Minibinder candidates against bacterial guanylate kinase

The target is guanylate kinase from bacteria, and the binder is a 71-residue minibinder.

Target sequence: MERSKGAILVLSGPSGSGKSSLCKTLFKEIKNAYFSVSTTTRTPREGEIEGKHYHFVSKEKFLEGIEENFFLEWAEVHGNYYGTSKESVESALAQGKLVVFDIDIQGHRNIKESYPELTTSVFITTPTQQELRERLVLRGTDDKETIDLRVMHAYTEMKHIKEFDFVIVNRDLKESEKLLLSIARAALSKRILYDVESLVARWKSKETPKTPNSQ

Starting binder sequence: EIKLIKEIDDNFSLYEFEFGGKKFKVAYYKGYGPEDSFAFIWPADNISKYKKFNVYNLDEEELKKYAEELR

A model of the two together, with the target as the first chain:
Amino acid sequence: MERSKGAILVLSGPSGSGKSSLCKTLFKEIKNAYFSVSTTTRTPREGEIEGKHYHFVSKEKFLEGIEENFFLEWAEVHGNYYGTSKESVESALAQGKLVVFDIDIQGHRNIKESYPELTTSVFITTPTQQELRERLVLRGTDDKETIDLRVMHAYTEMKHIKEFDFVIVNRDLKESEKLLLSIARAALSKRILYDVESLVARWKSKETPKTPNSQ
Amino acid sequence: EIKLIKEIDDNFSLYEFEFGGKKFKVAYYKGYGPEDSFAFIWPADNISKYKKFNVYNLDEEELKKYAEELR
Repeated sequence: MERSKGAILVLSGPSGSGKSSLCKTLFKEIKNAYFSVSTTTRTPREGEIEGKHYHFVSKEKFLEGIEENFFLEWAEVHGNYYGTSKESVESALAQGKLVVFDIDIQGHRNIKESYPELTTSVFITTPTQQELRERLVLRGTDDKETIDLRVMHAYTEMKHIKEFDFVIVNRDLKESEKLLLSIARAALSKRILYDVESLVARWKSKETPKTPNSQ
Repeated sequence: EIKLIKEIDDNFSLYEFEFGGKKFKVAYYKGYGPEDSFAFIWPADNISKYKKFNVYNLDEEELKKYAEELR
């Protein structure tokens, strides 16, 4: 493998846009993808699994992590802390992996600021606000008031679409999957991920032995 | 005075708040920093009258200011 580093893929976009389905396909088809799991001090909710949804830690352990600069970013939300581990991200990058973040607008800015050359970002949305609402209704997990609030929040998110490198308007899941996979594979091919001098040196030194008629 | 009604997401929650004999709802989103944290506030019976404002940590006195404007 000629790459000297992994890459970062940031996914963002409104709840109900189809990110979960697209992520599932991404991890099925991109063998070296690594999902960045956040660390939190809140207690797990029913059905949440350590290491899959979050790394659940005590408040004391989280505060130690802050003092030790363990987190790329962290925030306090409703009396609980949330953060992204430096160590896990940097270890995955060193292994040549595609580190995938599913984060909000501000999380995207933080990751891009920390890793400007390694980060490729994708904003995933629906064709219209009405279609987003219809998908949230069909999902069936939220009451009407929650759906209204998700749609209101989605509009604030849509105003930031210009901050992203790519946009997927998820009209047809199959086509959106192809597009995301293309972006992910392109992200892993960025020139900056290569030690170009070593590549050129190896390319020259691996010439086939010259034959009498070689040009 | 500010009562949590539900957590919509880890950083997005709905509150209820009473001021001047009227009920208001507050949907609060806490982003990474002050510039990206905001709330919607509206009279509990009329979401279409909502106001949006930036706020890093919910503050009762600021909520009362917006509630007064919405009365």

Nothing here has been tested at the bench; the structures and every effect on binding come from a model's predictions.

1. The first candidate carries L14F in binder strand 2 and two mutations in strand 4, F38I and F40Y. The model finds no docked position it can trust for the starting design, so what the old residues touch cannot be said. Computed binding stays about level, and the starting design remains the working design. The candidate does get a readable pose. In it, binder Phe14 lies against target Glu145 and Leu149, and Tyr40 packs on Met152 while hydrogen-bonding to His153 and Thr156, all on target helices. Ile38 makes only marginal contact with Thr156. The smaller, non-aromatic Ile38 may offset what the other two add, but the three changes are not separated.

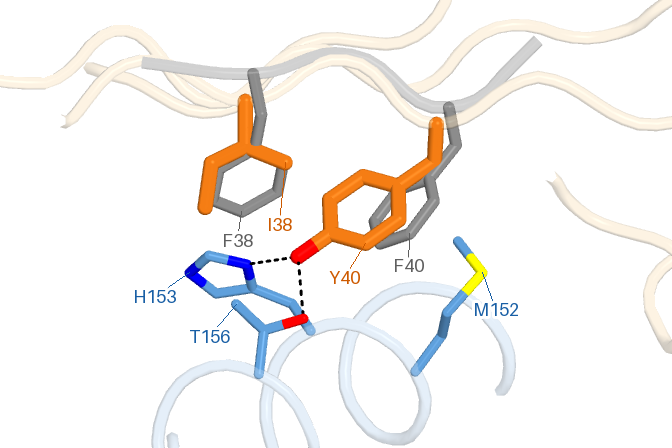
Candidate 1, F40Y and F38I: old binder side chains in gray, new ones in orange, and target residues Met152, His153 and Thr156 in blue. These views use one predicted model apiece and draw its polar contacts as dashes; the text goes by what most predictions agree on, which may be fewer bonds.

2. This candidate combines K6P in strand 1, Y32F in the loop after strand 3, and F40I in strand 4. The working design still lacks a reliable pose, so the roles of Lys6, Tyr32 and Phe40 are unknown. Computed binding goes down, and the working design is unchanged. No trustworthy contacts emerge for the new residues either. One possible factor is Pro6: proline has no backbone NH to give to a neighboring strand. Nothing in the prediction shows whether that, the lost tyrosine hydroxyl or the lost aromatic ring at 40 matters most.

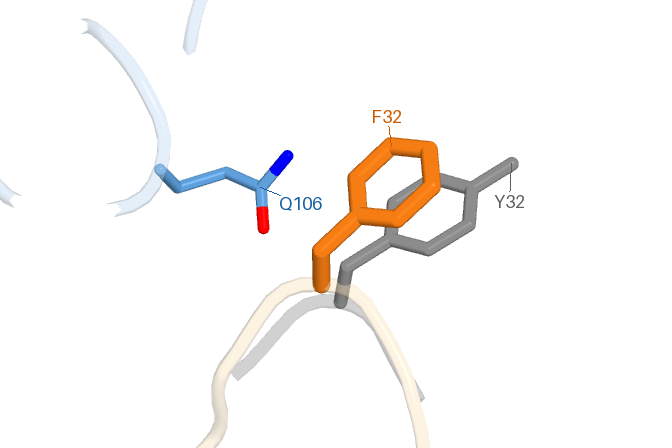
Candidate 2, Y32F, with the old binder laid onto the new pose and target residue Gln106 drawn.

3. Here E7R reverses a charge in strand 1, while Y29F in strand 3 and Y32F in the following loop each remove a hydroxyl and keep the ring. The old contacts are again unreadable. Computed binding drops, so the mutations are not carried forward. The new pose is no more dependable than the old, which leaves Arg7, Phe29 and Phe32 without contacts to interpret. All three changes alter charge or polarity, and that may be part of the cost, but the prediction does not say which one counts.

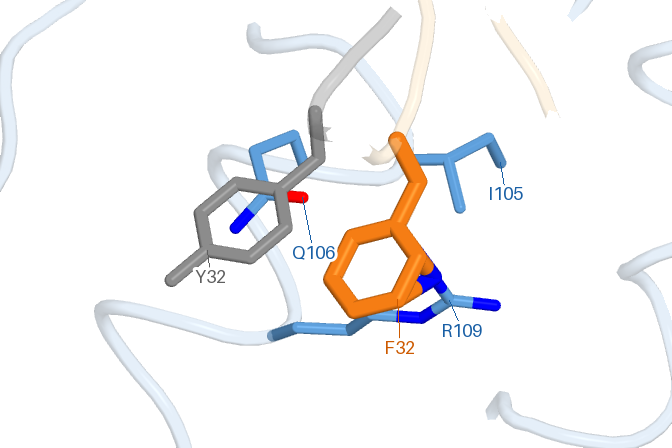
Candidate 3, Y32F, with the old binder laid onto the new pose and target residues Ile105, Gln106 and Arg109 drawn.

4. I47Y is tested alone. Residue 47 sits in a binder loop after strand 4, and the mutation replaces a compact greasy side chain with a larger aromatic one that ends in a hydroxyl. What Ile47 touches is not resolved. Computed binding goes down, and the working design keeps Ile47. Because this is a single change, the loss belongs to it. Tyr47 has no reliable contacts, so the reason stays open; the added bulk may simply fit poorly.

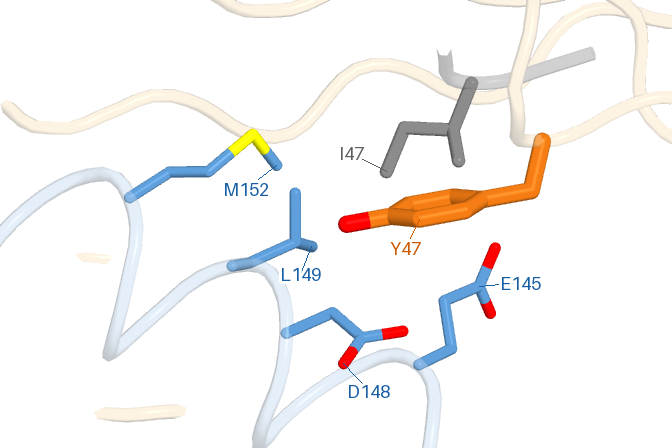
Candidate 4, I47Y, with target residues Glu145, Asp148, Leu149 and Met152 drawn.

5. E7K again turns the negative charge at position 7 positive, this time alongside F40E, which puts a charged side chain where strand 4 had an aromatic one. Neither old residue has a contact that can be read. The result is lower computed binding, and the working design stands. Lys7 and Glu40 have no dependable contacts to report. Glu40 gives up both the ring and the greasy surface of Phe40, a plausible handicap, though the charge reversal at 7 could be equally responsible.

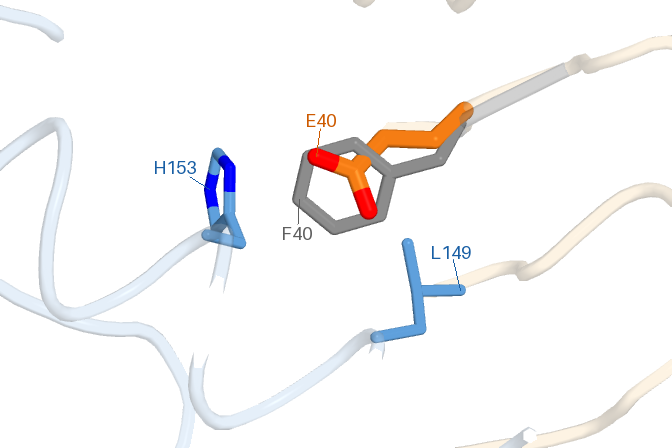
Candidate 5, F40E, with the old binder laid onto the new pose and target residues Leu149 and His153 drawn.

6. F12V, another single mutation, trims a large aromatic residue in strand 2 to a small branched one. The partners of Phe12 are still undefined. Computed binding falls, and Phe12 is retained. The loss can be assigned to this mutation, but Val12 has no trustworthy contacts that would explain it. Valine is greasy too, so the likelier shortfall is in size or aromatic surface rather than in polarity.

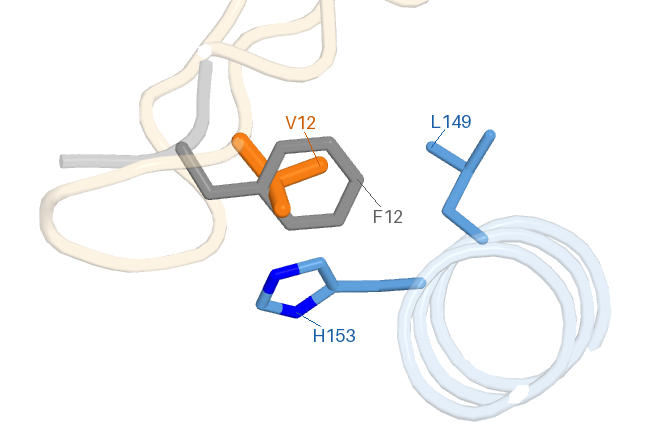
Candidate 6, F12V, with target residues Leu149 and His153 drawn.

7. Y28V in strand 3 and W42Y in strand 4 are made together. The first swaps an aromatic residue for a small greasy one; the second swaps one aromatic for another. As before, the old residues have no readable contacts. Computed binding goes up by a large margin, and both mutations enter the working design, which now has a pose clear enough to read. Binder Tyr42 hydrogen-bonds to target Glu145 and packs on Leu149, while Val28 has no lasting contact with the target. Tyrosine's mix of ring and hydroxyl suits a greasy residue beside an acidic one, but the gain cannot be credited to Tyr42 alone.

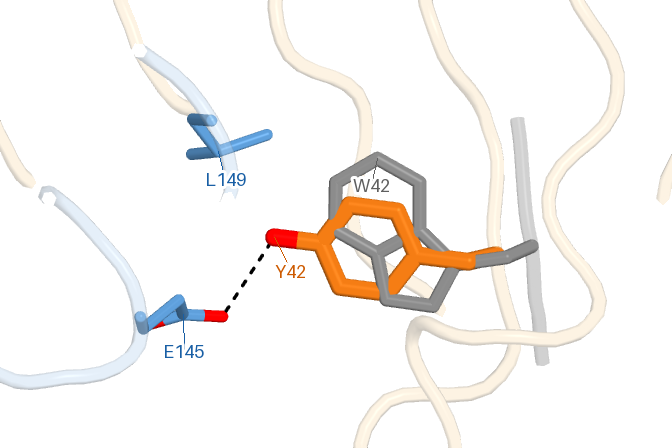
Candidate 7, W42Y, with target residues Glu145 and Leu149 drawn.

8. A27M in strand 3 and Y42V in strand 4 are the next pair. In the working design, binder Ala27 rests on target Leu149, and Tyr42 hydrogen-bonds to Glu145 and packs on the same leucine. Computed binding goes down sharply, and Ala27 and Tyr42 stay. The docked position is no longer reliable, so Met27 and Val42 have no contacts to describe. Valine has no polar group with which to replace the bond to Glu145, a probable part of the loss, although the larger Met27 may also contribute.

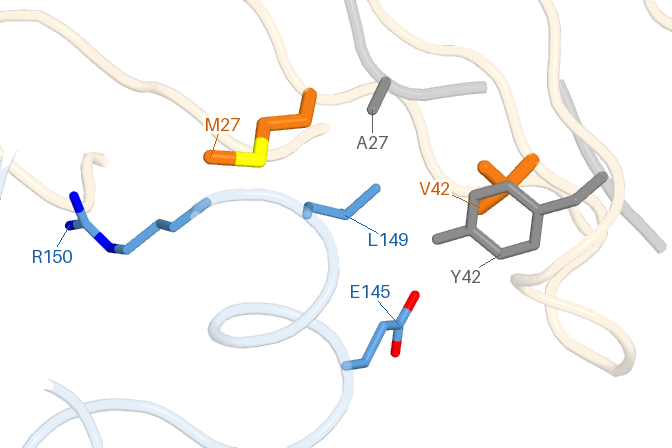
Candidate 8, A27M and Y42V, with target residues Glu145, Leu149 and Arg150 drawn.

9. Three strand residues change together: S13L, K25R and F38Y. Before the change, binder Ser13 hydrogen-bonds to target His78, Lys25 packs on and forms a salt bridge with Glu145, and Phe38 packs on His153 and Thr156. Computed binding goes up, and all three mutations join the working design. Leu13 now packs on His78, Arg25 keeps the salt bridge, and Tyr38 hydrogen-bonds to His153 while still packing on Thr156. Tyr32, itself unchanged, gains packing on Gly107. Tyr38 adds a polar group without giving up its ring, which may help, but the credit is shared.

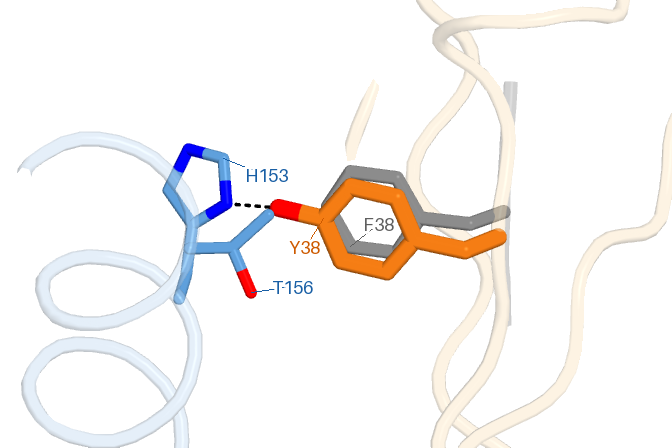
Candidate 9, F38Y, with target residues His153 and Thr156 drawn.

10. G31S is a single mutation in the loop after strand 3. Binder Gly31 has only a glancing contact with target Asp104. With serine there, computed binding goes up again, and Ser31 is carried forward. The new side chain hydrogen-bonds to Asp104. Tyr32 next door loses its packing on Gln106 and Gly107, so the change has a price. The likely reading is that a small polar group facing an acidic residue is worth more than the packing given up.

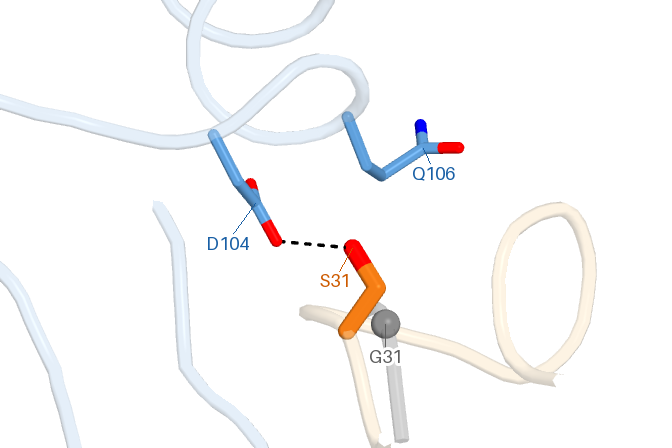
Candidate 10, G31S, with target residues Asp104 and Gln106 drawn.

11. E60L and K64V replace two charged residues on the binder's helix with greasy ones. Neither Glu60 nor Lys64 holds a lasting contact with the target. Computed binding is essentially unchanged, and the working design keeps the original pair. Leu60 and Val64 make no lasting contact either, which fits the flat result: this part of the helix appears to lie away from the interface.

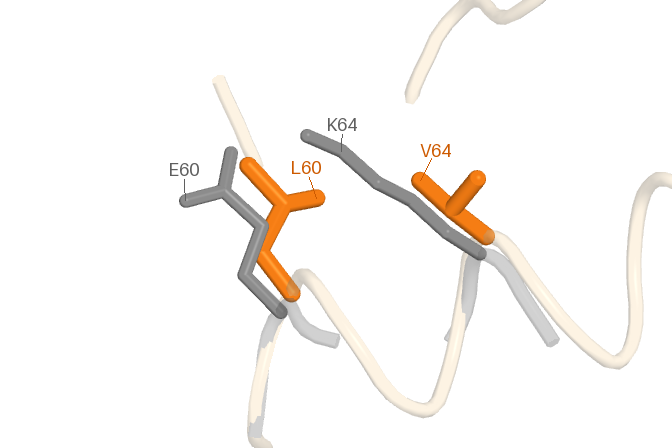
Candidate 11, E60L and K64V on the binder helix, with no target residue close enough to be drawn.

12. N11Q lengthens a polar side chain by one carbon in the loop between strands 1 and 2. Binder Asn11 only grazes target Val77. Computed binding goes down, and Asn11 stays. Gln11 itself looks busy, hydrogen-bonding to Arg150 and packing on His153, and Tyr38 also gains packing on His153. Around it, however, Ile8 loses its packing on Leu149 and its backbone hydrogen bond to Arg150, Asp10 no longer packs on Tyr82, and Lys30 comes near the like-charged Arg45. The longer side chain probably gains its own contacts at its neighbors' expense.

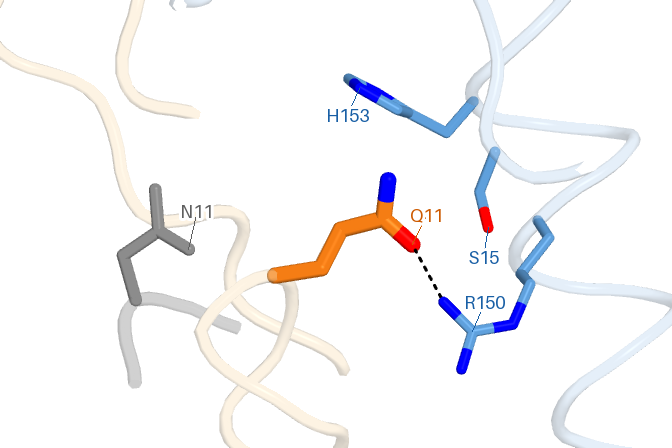
Candidate 12, N11Q, with the old binder laid onto the new pose and target residues Ser15, Arg150 and His153 drawn.

13. K30Q in strand 3 is paired with N57G in a loop. Binder Lys30 packs on target Val77 and His78; Asn57 has no lasting contact. Computed binding barely moves, and the working design is kept as it is. Gln30 preserves the packing and adds side-chain hydrogen bonds to the backbone of Glu76 and His78, while Gly57 still touches nothing for long. The extra bonds bring no visible benefit, and the contacts do not explain why.

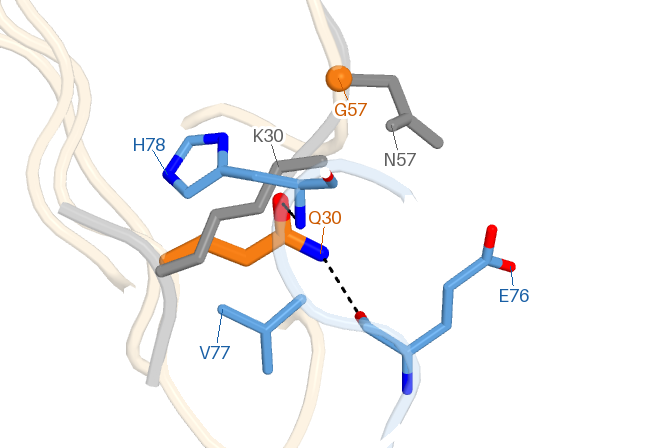
Candidate 13, K30Q and N57G, with target residues Glu76, Val77 and His78 drawn.

14. D36L, in the loop before strand 4, comes with K52Q in strand 5. Binder Asp36 packs on target Gln106 and forms a salt bridge with Arg109; Lys52 packs on Thr156. Computed binding goes up, and both mutations are adopted. Leu36 spreads over Ile105, Gln106, Arg109 and His160, Gln52 hydrogen-bonds to Thr156, and the unchanged Glu35 picks up a salt bridge with Arg109. A greasy side chain seems to use this patch more fully while Glu35 supplies the charge, though Gln52 may share in the gain.

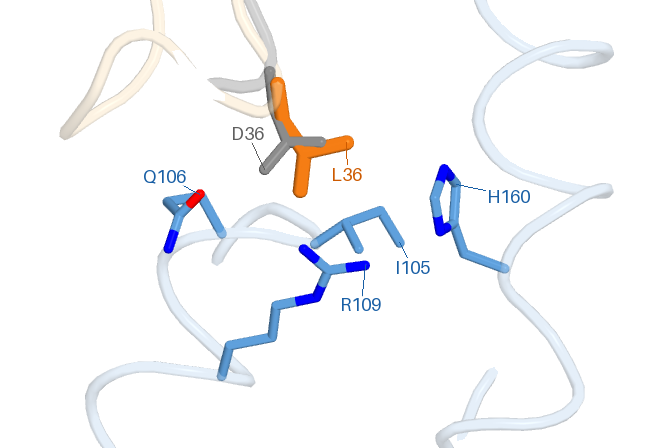
Candidate 14, D36L, with target residues Ile105, Gln106, Arg109 and His160 drawn.

15. D10Y and S31M change two loop positions. Binder Asp10 packs on target Arg42 and Tyr82, forms salt bridges with Arg42 and Arg45, and hydrogen-bonds to Tyr54; Ser31 hydrogen-bonds to Asp104. Computed binding goes down, and both original residues remain. Tyr10 keeps only the packing on Tyr82. Met31 packs on Asp104, Ile105 and Gln106 but loses the hydrogen bond, and contacts from Tyr15, Tyr29 and Leu36 disappear as well. Removing a negative charge that faces two arginines is a likely cause, with Met31 a possible second.

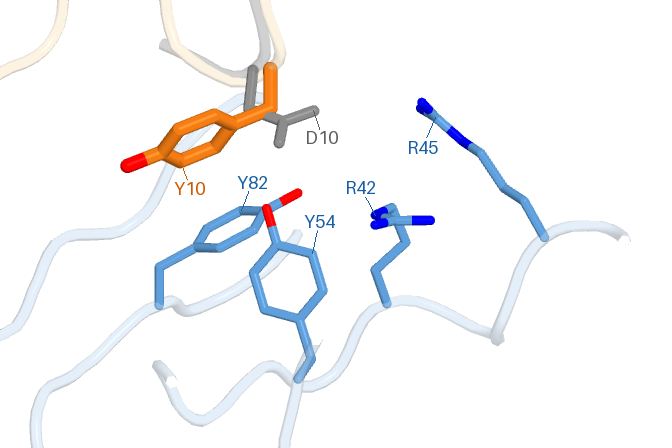
Candidate 15, D10Y, with target residues Arg42, Arg45, Tyr54 and Tyr82 drawn.

16. L13P in strand 2 is combined with E35V in the loop before strand 4. Binder Leu13 packs on target His78, and Glu35 forms a salt bridge with Arg109. Computed binding goes down, and neither mutation is kept. Pro13 still packs on His78, but Val35 only skims Arg109. Phe12 loses its packing on Leu149 and Leu36 loses Arg109, while Ile8 gains packing on Arg150. An uncharged valine cannot replace the salt bridge, which probably hurts; proline's effect on the strand cannot be ruled out.

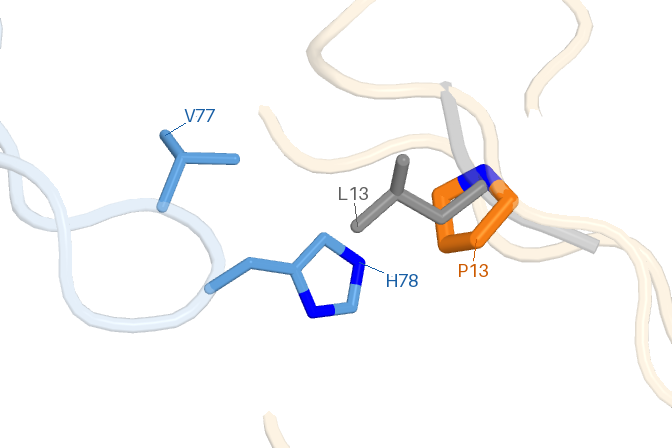
Candidate 16, L13P, with target residues Val77 and His78 drawn.

The best design overall is the working design as it stands after candidate 14. It carries S13L, K25R, Y28V, G31S, D36L, F38Y, W42Y and K52Q, has a confidently predicted interface, and is predicted to bind far better than the starting design.

Final binder sequence: EIKLIKEIDDNFLLYEFEFGGKKFRVAVYKSYGPELSYAFIYPADNISKYKQFNVYNLDEEELKKYAEELR

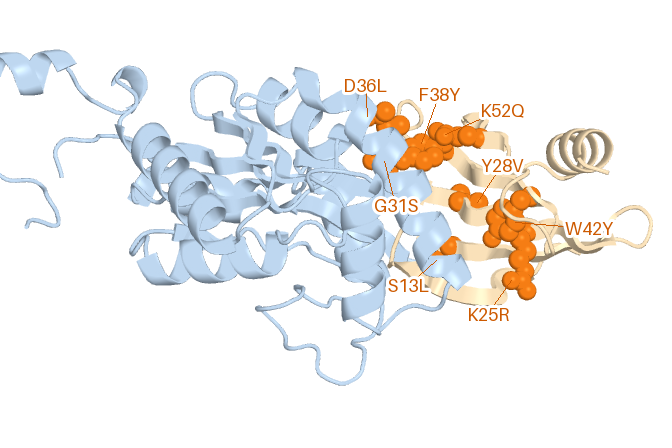
The whole final complex, with the target in pale blue, the binder in pale orange, and the side chains that differ from the start shown as orange spheres.

The predictions favor a binder that lays an aromatic, partly polar surface over the target helix running from Glu145 to Thr156. Positions 12, 38, 40 and 42 carry much of it. Phe12 should stay large and aromatic, since valine alone lowers computed binding. Tyrosine looks best at 42, beside Glu145 and Leu149, and at 38, beside His153 and Thr156, though both arrived with other changes. An aromatic residue also seems wise at 40: the isoleucine and glutamate versions both did worse, each in mixed company, while tyrosine held level. Ile47, which packs on Leu149 and Met152, is better left alone.

Charge should answer charge. Asp10 and Glu7 face target arginines, Glu35 meets Arg109, and Arg25 pairs with Glu145. Candidates that removed or reversed the acidic residues at 7, 10 or 35 all lost ground, although never as single changes. At Asp104, a small polar residue such as Ser31 is favored, and this is one of the few gains that rests on a single mutation. Leucine suits position 36, over Ile105 and His160, and position 13, against His78, with the same caution about shared credit.

The pattern to avoid is a side chain that wins contacts for itself while disturbing its neighbors, as glutamine does at 11. Proline in strands 1 and 2 appears only in candidates that lost ground, so it is a doubtful choice there. Helix positions 60 and 64 have little predicted influence on binding.